# An antibody Fv against the decarboxylase UlaD

The target is 3-keto-L-gulonate-6-phosphate decarboxylase UlaD from Enterobacterales, and the sequence here may cover only part of the enzyme.

Target sequence: MLQVALDNQTMSDAYATTRLIADEVDIIEVGTILCVGEGVRAVRDLKALYPDKIVLADAKIADAGKILSRMCFEANADWVTVICCADINTAKGALEVAKEFGGDLQLN

Starting antibody Fv: VH: QVQLQQPGSELVRPGASVKLSCKASGYTFTGYEIHWVKQRPGQGLEWIGNIFPGLNVINYNEKFKRKATLTVDTSSNTAYMELSSLTSEDSAVYFCTVSIIRYWGQGTSVTVSS VL: DVVMTQTPLSLPVSLGDQASISCRSSQSLSHSSGNNVLHWYLQKPGQSPKLLIYKASNRFSGVPDRFSGSGSGTDFTLKISRVEAEDLGVYFCSQYLNSAPTFGGGTKLEIK

Computed backbone of the complex, before any changes:
């Protein structure tokens, strides 16, 4: 299973990269930079364009685990990241939300 | 690539316990949930529980709370499930999976026989 | 617990036929976001289950486009447009809306 990280600042650049390699990867990671630059629309738009790919939101959640993870999963993310040094309750809150949506949590 | 290695079979006596292993490789063991699933011959699949190794968060199906104990050893990237007080109802194939639904081990066939 | 009911239990087909497998849940699997937390697996003889369709309609990586999933709420369908020999085995639906995933009883796809 192959993964590409989209660490672009804009959707235009993310599309340009993804177009070149989408057929070669199983997981499209919406990188942290792209999450900040475009918000959760990056997740929603990439999942809509590539519905058969796993879309990972690399939000690197460090706080507000329930709220931030919910924003990502409502945008149809399949996976969301939490920083391993975050407060354990932040990670547990994000995990609870992931289970509600049938998604997964990645602990970095 | 992700791999979950399970022993092929275990033969055990009624009333005994068995500890099943699931050795993970190809990914960061502590970063993802591991689930255990039971499959009896001629019956469907039953979810037993899960453990998130990096958070030590454990959830059990109520049906299995008194039967199964989930642990991990992060130094060997191995998840364990101990089944206690074995009866013929426990004879089944037991799978481990990572990220609930994506990668499955090949399963361990447990036979409880007098 | 959410009860998952699959029909038929056995589905004999000829190669090249269309096949259709139904899965019904005792509770709605729709999330308020519109997602349906329903997955489909194929277990070939002597193998572990493999994911085919997740969230009702999304094909997993490497799954041929002859497989399609549809449905919402409590009623879901898996279709195979042209059955091939490699498609034979037992199909399971599952849900993971709550903390206790449950599975359908399986549908055996076999050559008649």
């Amino acid at each position: 299973m192959l993964q590409v990280a989209l660490d672009n600042q804009t959707m235009s650049d993310a599309y340009a990269t993804t177009r070149l390699i989408a057929d070669e990867v199983d997981i499209i990671e919406v990188g942290t930079i792209l999450c900040v630059g475009e918000g959760v629309r990056a997740v929603r738009d990439l999942k809509a364009l590539y519905p058969d790919k796993i879309v990972l939101a690399d939000a690197k959640i460090a706080d507000a685990g329930k709220i931030l993870s919910r924003m990502c999963f409502e945008a149809n993310a399949d996976w969301v990241t939490v920083i391993c040094c975050a407060d354990i309750n932040t990670a547990k809150g994000a995990l609870e939300v992931a289970k509600e949506f049938g998604g997964d949590l990645q602990l970095n | 690539q992700v791999q979950l290695q399970q022993p092929g079979s275990e033969l055990v006596r009624p009333g005994a316990s068995v500890k099943l292993s699931c050795k993970a490789s190809g990914y960061t063991f502590t970063g993802y949930e591991i689930h255990w699933v039971k499959q009896r011959p001629g019956q469907g699949l039953e979810w037993i529980g899960n453990i998130f190794p990096g958070l030590n968060v454990i959830n059990y199906n109520e049906k299995f709370k008194r039967k199964a104990t989930l642990t991990v050893d992060t130094s060997s990237n191995t998840a364990y499930m101990e089944l206690s007080s074995l009866t013929s109802e426990d004879s089944a194939v037991y799978f481990c999976t990572v990220s609930i639904i994506r990668y499955w081990g090949q399963g361990t066939s447990v036979t409880v026989s007098s | 617990d959410v009860v998952m009911t699959q029909t038929p239990l056995s589905l004999p087909v000829s190669l090249g036929d269309q096949a259709s497998i139904s899965c019904r849940s005792s509770q709605s699997l729709s999330h308020s976001s519109g997602n349906n937390v329903l997955h489909w697996y194929l277990q070939k003889p002597g193998q572990s289950p493999k994911l085919l369709i997740y969230k009702a309609s999304n094909r997993f990586s490497g799954v041929p486009d002859r497989f399609s999933g549809s449905g919402s709420g409590t009623d879901f369908t898996l279709k195979i447009s042209r059955v091939e020999a490699e498609d034979l085995g037992v199909y399971f639906c599952s849900q993971y809306l709550n903390s206790a995933p449950t599975f359908g009883g399986g549908t055996k796809l076999e050559i008649k």

The site spans helices, strands and loops. It mixes nonpolar target residues, such as M1, W79, L95 and F101, with charged ones, such as K47, D78, K99 and D104.

All structures and binding outcomes below come from computation rather than measurement. Numbering runs sequentially along each chain and follows no antibody scheme. Each mutant is built on and compared with the parent sequence, the best design up to that point.

## The light-chain loops and CDR-H3

Is there any binding benefit from light-chain S33N and Y96D?

Prediction: Yes, a predicted benefit. Light-chain S33 only rests against target F101, whereas the longer asparagine also reaches target E74 and hydrogen-bonds to the backbone of F73. Light-chain D96 gives up the tyrosine's hydrogen bond to target K99, though its negative charge may suit that lysine's surroundings. Either change could be responsible, and both enter the parent sequence.

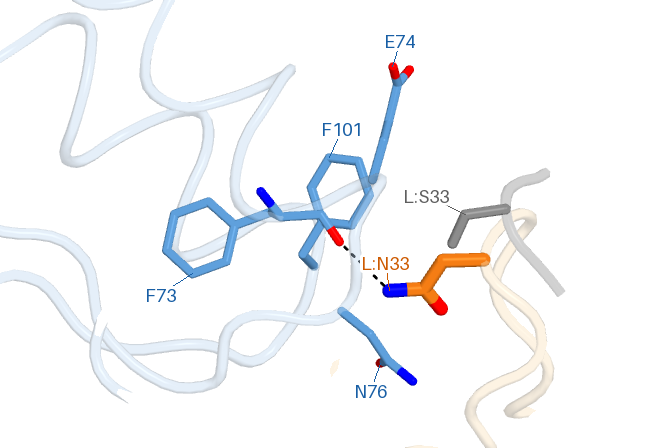
Light-chain S33N beside target F73, E74, N76 and F101, with the old side chain gray, the new one orange and target residues blue. Dashes in these pictures mark polar contacts in a single prediction; only those that persist from model to model count as bonds in the text.

Would heavy-chain S99I and I101F leave the antibody binding any differently from the parent sequence?

Prediction: Yes, it should bind more weakly. Heavy-chain I99 gains contact with target W79, but heavy-chain F101 loses the isoleucine's packing against target M1. The ring may fit poorly there, and neither change is kept.

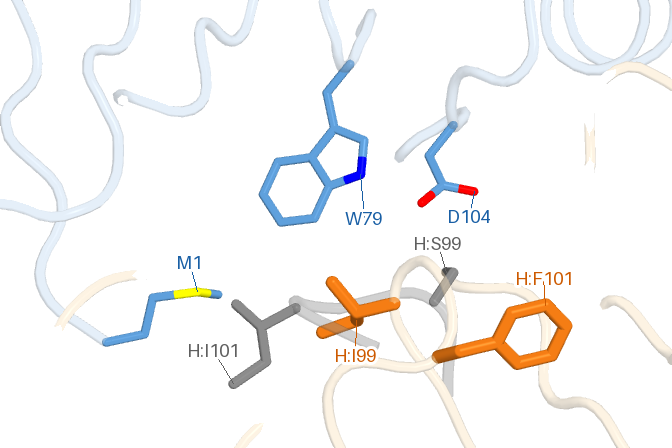
Heavy-chain S99I and I101F with target M1, W79 and D104.

True or false: heavy-chain G31W with light-chain V37S, Y54K and L97A would cost the antibody some binding?

Prediction: True, a large loss is expected. Heavy-chain W31 adds packing along target Q106 to N108, light-chain S37 bonds to the backbone of target F101, and light-chain position 97 stays peripheral. However, light-chain K54 replaces a hydrogen-bonding tyrosine with a positive charge beside target K47. Repulsion is a plausible cause, though it is not isolated.

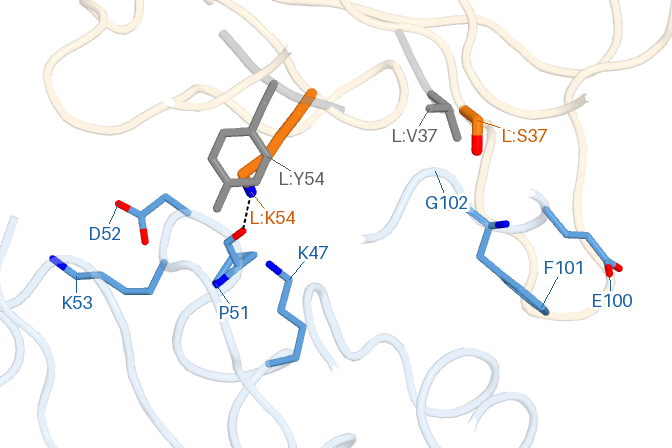
Light-chain Y54K and V37S with target K47, D52, K53 and F101.

Would you expect light-chain V37F and L97S to help the antibody engage the target?

Prediction: No, they should hinder engagement. Light-chain F37 lies against target F101 and G102, which valine only grazes, while light-chain S97 makes little contact. Meanwhile, light-chain N33 loses its bond to target F73, and CDR-H3 loses some packing on target W79. The larger ring may displace its neighbors.

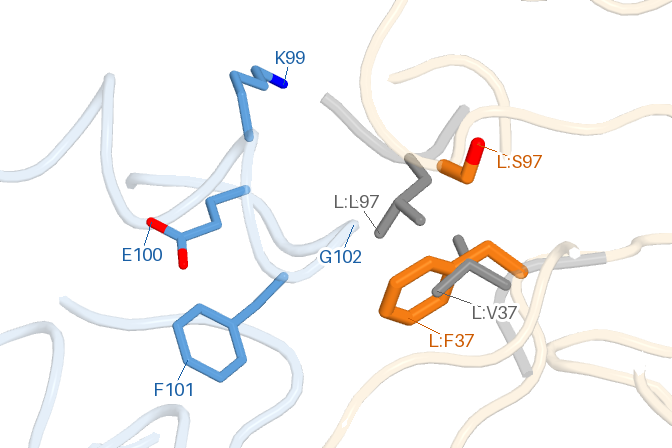
Light-chain V37F and L97S near target K99, E100, F101 and G102.

## CDR-H1, CDR-L1 and CDR-H2

Do heavy-chain Y32R and light-chain H31A raise, lower or preserve binding?

Prediction: They raise predicted binding. Heavy-chain R32 still lies against target Q106 and light-chain A31 against target F101, but each loses a hydrogen bond, so their own contacts do not explain the gain. The interface may settle better overall, since heavy-chain S99 now bonds to target D104 and light-chain V37 meets target G102. Both changes join the parent sequence.

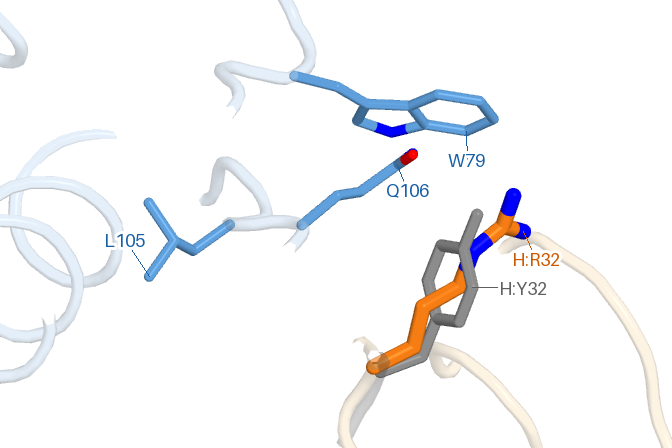
Heavy-chain Y32R beside target W79, L105 and Q106.

Could heavy-chain L55T and V57L weaken the interaction?

Prediction: Yes, they likely weaken it in the model. Heavy-chain L55 covers target A91 and L107, whereas the smaller, more polar threonine touches I88 instead. Heavy-chain L57 keeps target K92 but trades L95 for I88. The pair may cover this largely nonpolar patch less well.

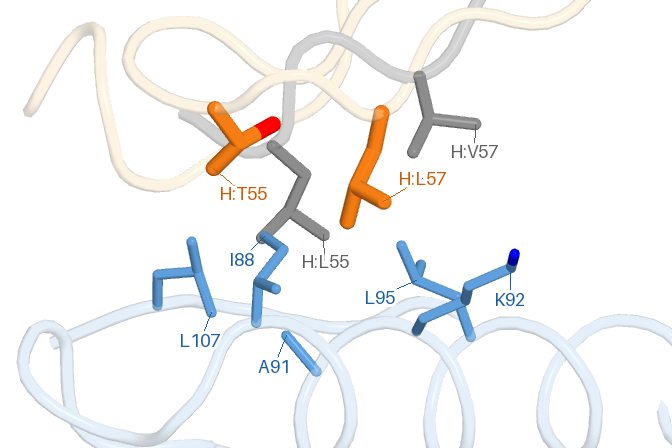
Heavy-chain L55T and V57L with target I88, A91, K92, L95 and L107.

## CDR-L2 and other loops around the site

Does any binding benefit come from heavy-chain S99N and light-chain R59M?

Prediction: Neither benefit nor harm is expected. Heavy-chain N99 keeps the hydrogen bond to target D104 and adds contact with W79. Light-chain position 59 bonds to target D52 through its backbone, which methionine can do just as arginine does. The parent sequence stands.

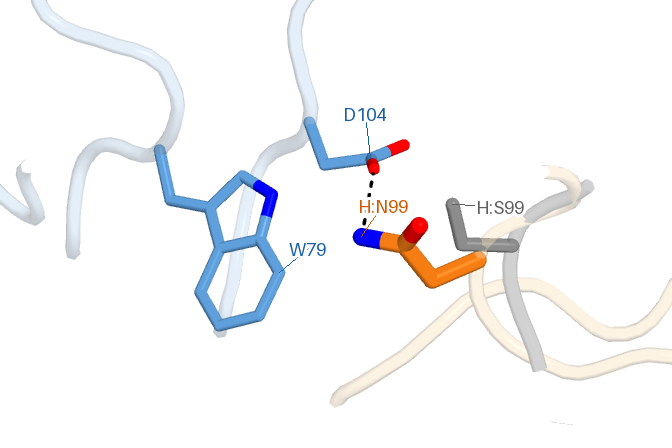
Heavy-chain S99N with target W79 and D104.

Would a mutant with heavy-chain L55F and light-chain F60I bind any differently from the parent sequence?

Prediction: Yes, more weakly, as modelled. Heavy-chain F55 retains target A91 and L107 and adds I88, but light-chain I60 loses the ring's contact with target M1. Neighboring light-chain S61 also stops packing against target D26. Loosening at this edge may explain the result, although the bulkier heavy-chain residue could contribute.

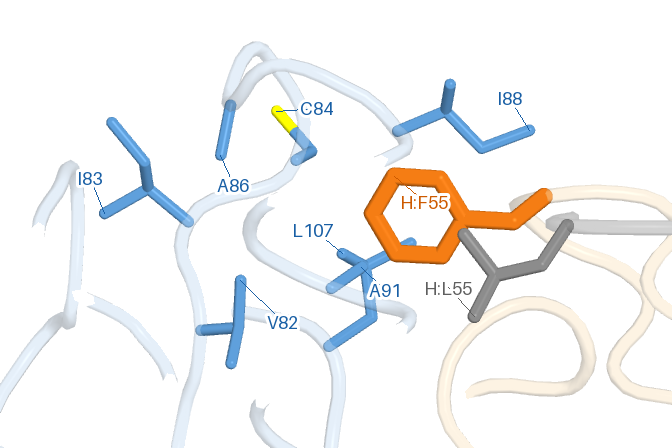
Heavy-chain L55F near target I88, A91 and L107.

True or false: light-chain N33Y and F60Y would cost some binding?

Prediction: True, predicted binding falls sharply. Light-chain Y60 preserves the contact with target M1. Light-chain Y33, however, keeps only target E74, losing the asparagine's hydrogen bonds to F73 and N76 and its packing on F101. This points to light-chain position 33, where a compact amide seems to fit better than a large ring.

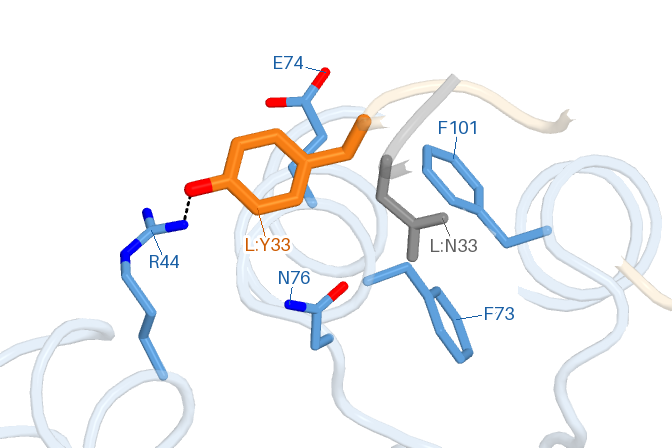
Light-chain N33Y with target F73, E74, N76 and F101.

Would you expect heavy-chain S99Y and light-chain N58Y to help engagement?

Prediction: No, modelled engagement seems unaffected. Heavy-chain Y99 exchanges a hydrogen bond to target D104 for packing on W79. Light-chain Y58 reaches further than asparagine, touching target K47 and P51 and bonding to N76, while light-chain N33 loses its own bond to that residue. Gains and losses may cancel, and neither change is kept.

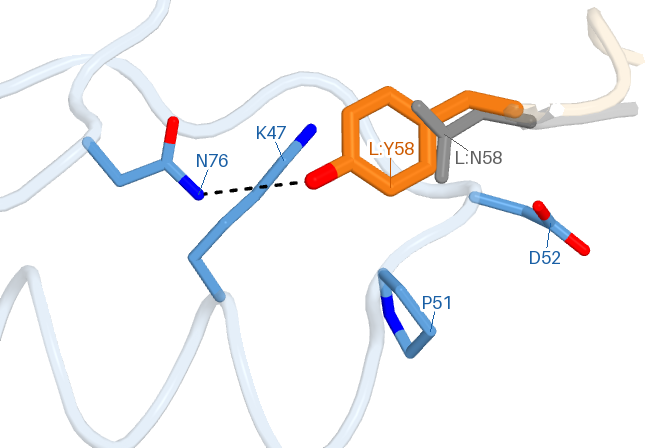
Light-chain N58Y among target K47, P51, D52 and N76.

Does combining heavy-chain G31D with light-chain A31R, S57L and D96R raise, lower or preserve binding?

Prediction: It greatly lowers computed binding. The contacts do not readily explain this. Heavy-chain D31 keeps the backbone bond to target L107, light-chain L57 loses only a faint contact, and light-chain R31 and R96 gain salt bridges to target E100 and D104, respectively. Burying new charges, or placing a positive one near target K99, may cost more than those bridges return.

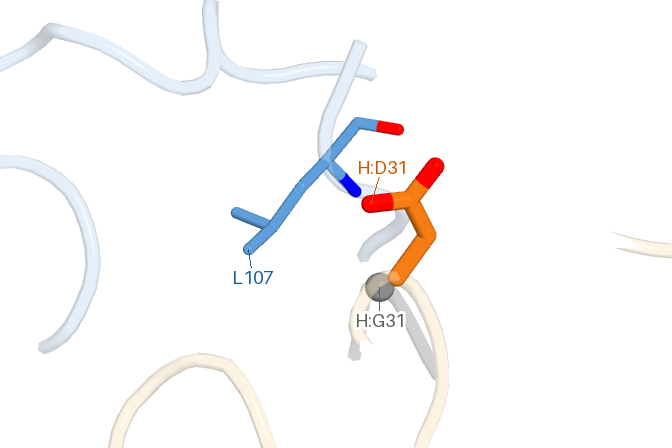
Heavy-chain G31D beside target L107.

## CDR-H2, CDR-H3 and the light-chain rim

Could heavy-chain L55I, V57P and R102T with light-chain N33G weaken the interaction?

Prediction: Yes, considerable weakening is expected. Heavy-chain I55 broadens its contacts, but heavy-chain P57 leaves target K92 and L95, and heavy-chain T102 retains little of the arginine's contact with target W79. Light-chain G33 has no side chain to bond with target F73 or N76. Any of these three losses could matter.

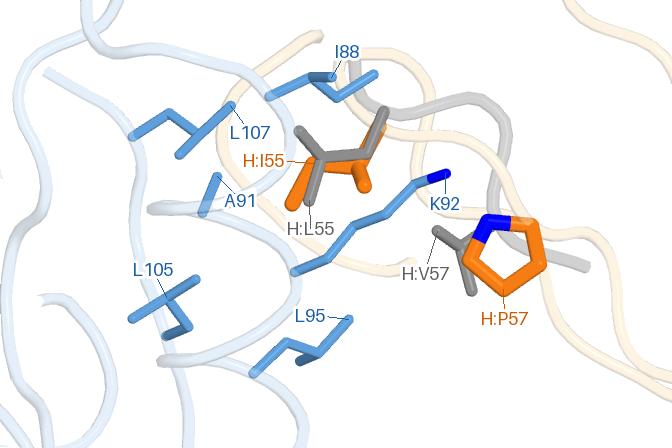
Heavy-chain L55I and V57P with target I88, A91, K92, L95 and L107.

Is there any binding benefit from heavy-chain L55I with light-chain S57N?

Prediction: No benefit and no harm are predicted. Heavy-chain I55 stays on target A91 and exchanges L107 for I88, one nonpolar partner for another. Light-chain N57, like serine, only brushes target D52. Neither change is kept, but the result suggests that heavy-chain L55I is not the main problem in the preceding mutant.

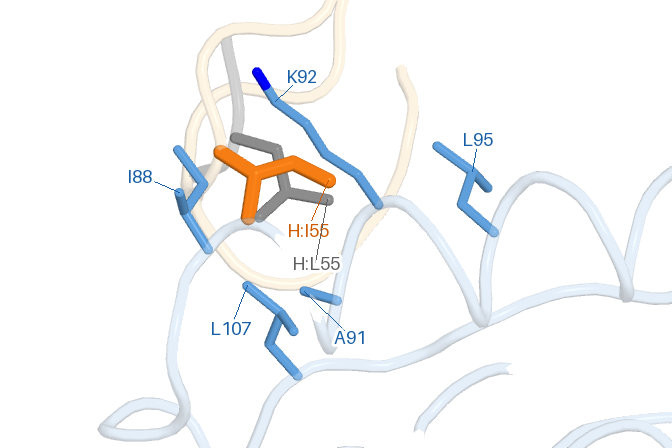
Heavy-chain L55I near target I88, A91 and L107.

Would heavy-chain L55F with light-chain Y54K, R59F and D96K alter binding relative to the parent sequence?

Prediction: Yes, it is expected to be far weaker. Heavy-chain F55 again adds target I88, while light-chain F59 loses the backbone bond to target D52. Light-chain K54 and K96 form salt bridges with target D78 and D104, respectively. Yet light-chain K54 and K55 both sit near target K47, and heavy-chain E33 loses its bridge to target K99. Added positive charge again looks unfavorable.

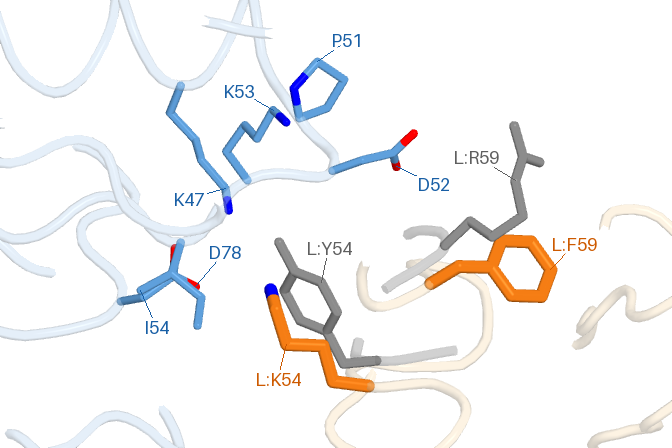
Light-chain Y54K and R59F with target K47, D52, K53 and D78.

True or false: heavy-chain L55I, S99I and I100Q with light-chain F60Y would cost some binding?

Prediction: False, the mutant gains predicted binding. Heavy-chain I100 has no stable target partner, whereas glutamine hydrogen-bonds to target W79 and the backbone of G102 and G103, and rests against D104. Heavy-chain I99 trades serine's bond to target D104 for packing on W79, and heavy-chain R32 now forms a salt bridge with that aspartate. Heavy-chain I55 meets target I88 and A91, and light-chain Y60 keeps target M1.

The glutamine, whose amide can both donate and accept hydrogen bonds, is an attractive explanation, but no mutant tests it alone. All four changes enter the parent sequence.

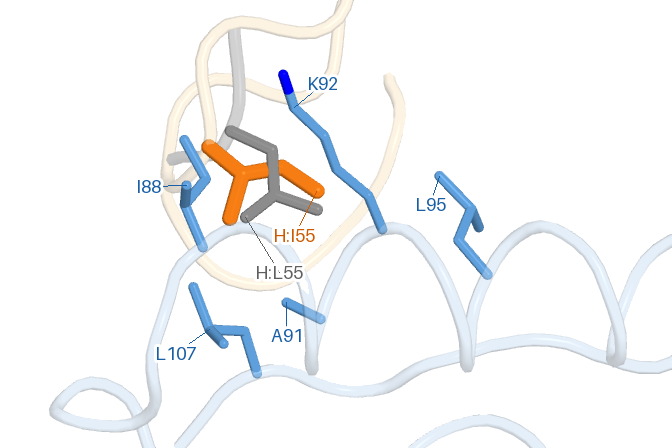
Heavy-chain L55I with target I88, A91, K92, L95 and L107.

## The light-chain framework, CDR-L3 and the heavy-chain loops

Would you expect heavy-chain V57F and light-chain Y54I to help the antibody engage the target?

Prediction: No, engagement should be about the same. Heavy-chain F57 keeps target K92 and adds L95, while light-chain I54 loses the tyrosine's bonds to the backbone of target D52 and K53. Either the effects offset each other or both are small. The parent sequence stands.

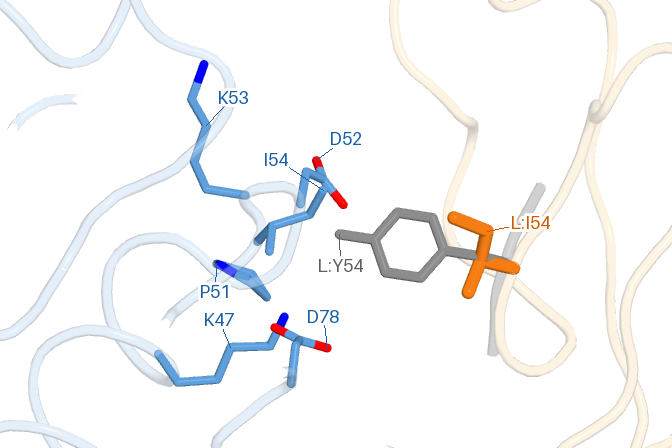
Light-chain Y54I near target K47, D52 and K53.

Does heavy-chain R32Y with light-chain S57Y, D96L and L97G raise, lower or preserve binding?

Prediction: It lowers modelled binding by a wide margin. Heavy-chain Y32 keeps contact with target W79 and Q106 but cannot replace arginine's salt bridge to D104. Light-chain G97 loses packing on target F101, light-chain L96 removes a negative charge near target K99, and light-chain Y57 finds no lasting partner. The penalty may be shared among several changes.

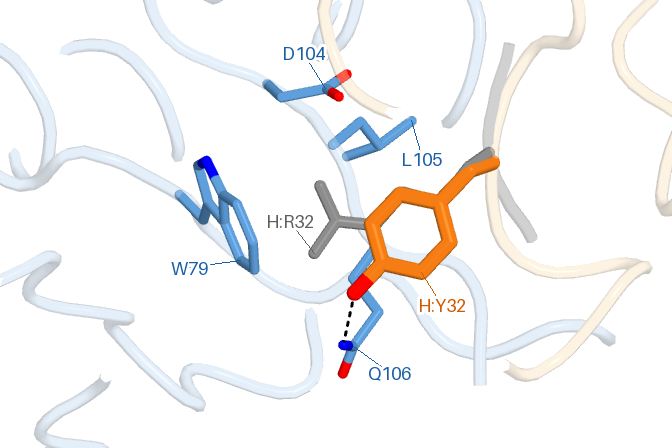
Heavy-chain R32Y with target W79, D104 and Q106.

Could light-chain Y54I and N98Q weaken the interaction?

Prediction: Unlikely, as it is expected to stay similar. Light-chain I54 again gives up the bonds to target D52 and K53, and light-chain Q98 loses only glancing contact with target K99 and E100. With no new contact to compensate, the tyrosine's bonds appear dispensable. Any harm from lysine at light-chain position 54 therefore more probably comes from its charge. Neither change is kept.

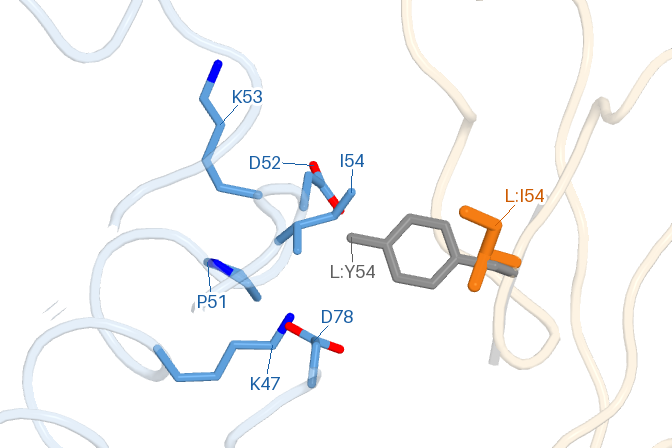
Light-chain Y54I with target K47, D52, K53 and D78.

## The whole interface

The best design carries heavy-chain Y32R, L55I, S99I and I100Q with light-chain H31A, S33N, F60Y and Y96D. It is predicted to bind far better than the starting antibody, and its interface is modelled with confidence.

Final sequence: VH: QVQLQQPGSELVRPGASVKLSCKASGYTFTGREIHWVKQRPGQGLEWIGNIFPGINVINYNEKFKRKATLTVDTSSNTAYMELSSLTSEDSAVYFCTVIQIRYWGQGTSVTVSS VL: DVVMTQTPLSLPVSLGDQASISCRSSQSLSASNGNNVLHWYLQKPGQSPKLLIYKASNRYSGVPDRFSGSGSGTDFTLKISRVEAEDLGVYFCSQDLNSAPTFGGGTKLEIK

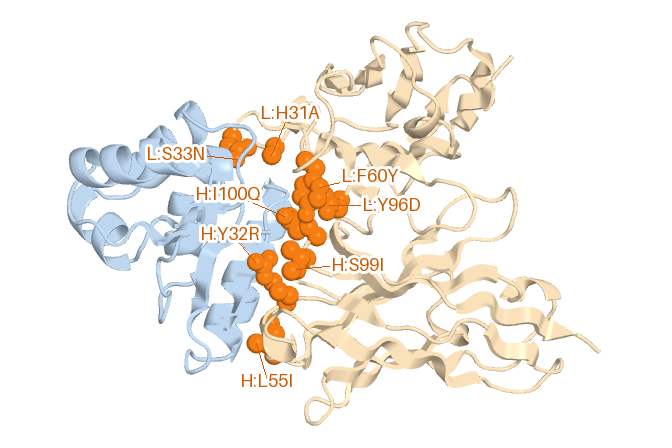
The final complex, with the target pale blue, the antibody pale orange and side chains that differ from the start shown as orange spheres.

Around target W79 and D104, the predictions favor a heavy-chain combination of arginine at 32 for the salt bridge, glutamine at 100 for hydrogen bonds and isoleucine at 99 for packing, although that last position appears tolerant. Heavy-chain G31 bonds to the backbone of target L107 in both the starting and final designs. Both also pair heavy-chain E33 with target K99 and light-chain K55 with target D78.

On the target patch formed by I88, A91, L95 and L107, they favor nonpolar side chains: phenylalanine at heavy-chain 52 and leucine or isoleucine at heavy-chain 55, with valine or phenylalanine alongside at heavy-chain 57.

In the light chain, they favor asparagine at 33 to bond with target F73 and N76, and a small residue at 31 with leucine at 97 against target F101. They also favor an aromatic ring at light-chain 60 against target M1 and aspartate at light-chain 96 near target K99.

The predictions argue against positive charge at light-chain 54 or 96, tyrosine or glycine at light-chain 33, and phenylalanine at light-chain 37. In the heavy chain, they disfavor threonine at 55, proline at 57 and phenylalanine at 101. Each of these preferences is inferred from changes made in groups. Across those groups, extra contacts, even salt bridges, do not reliably improve predicted binding, so each side chain is best judged together with nearby charges and the contacts it may displace.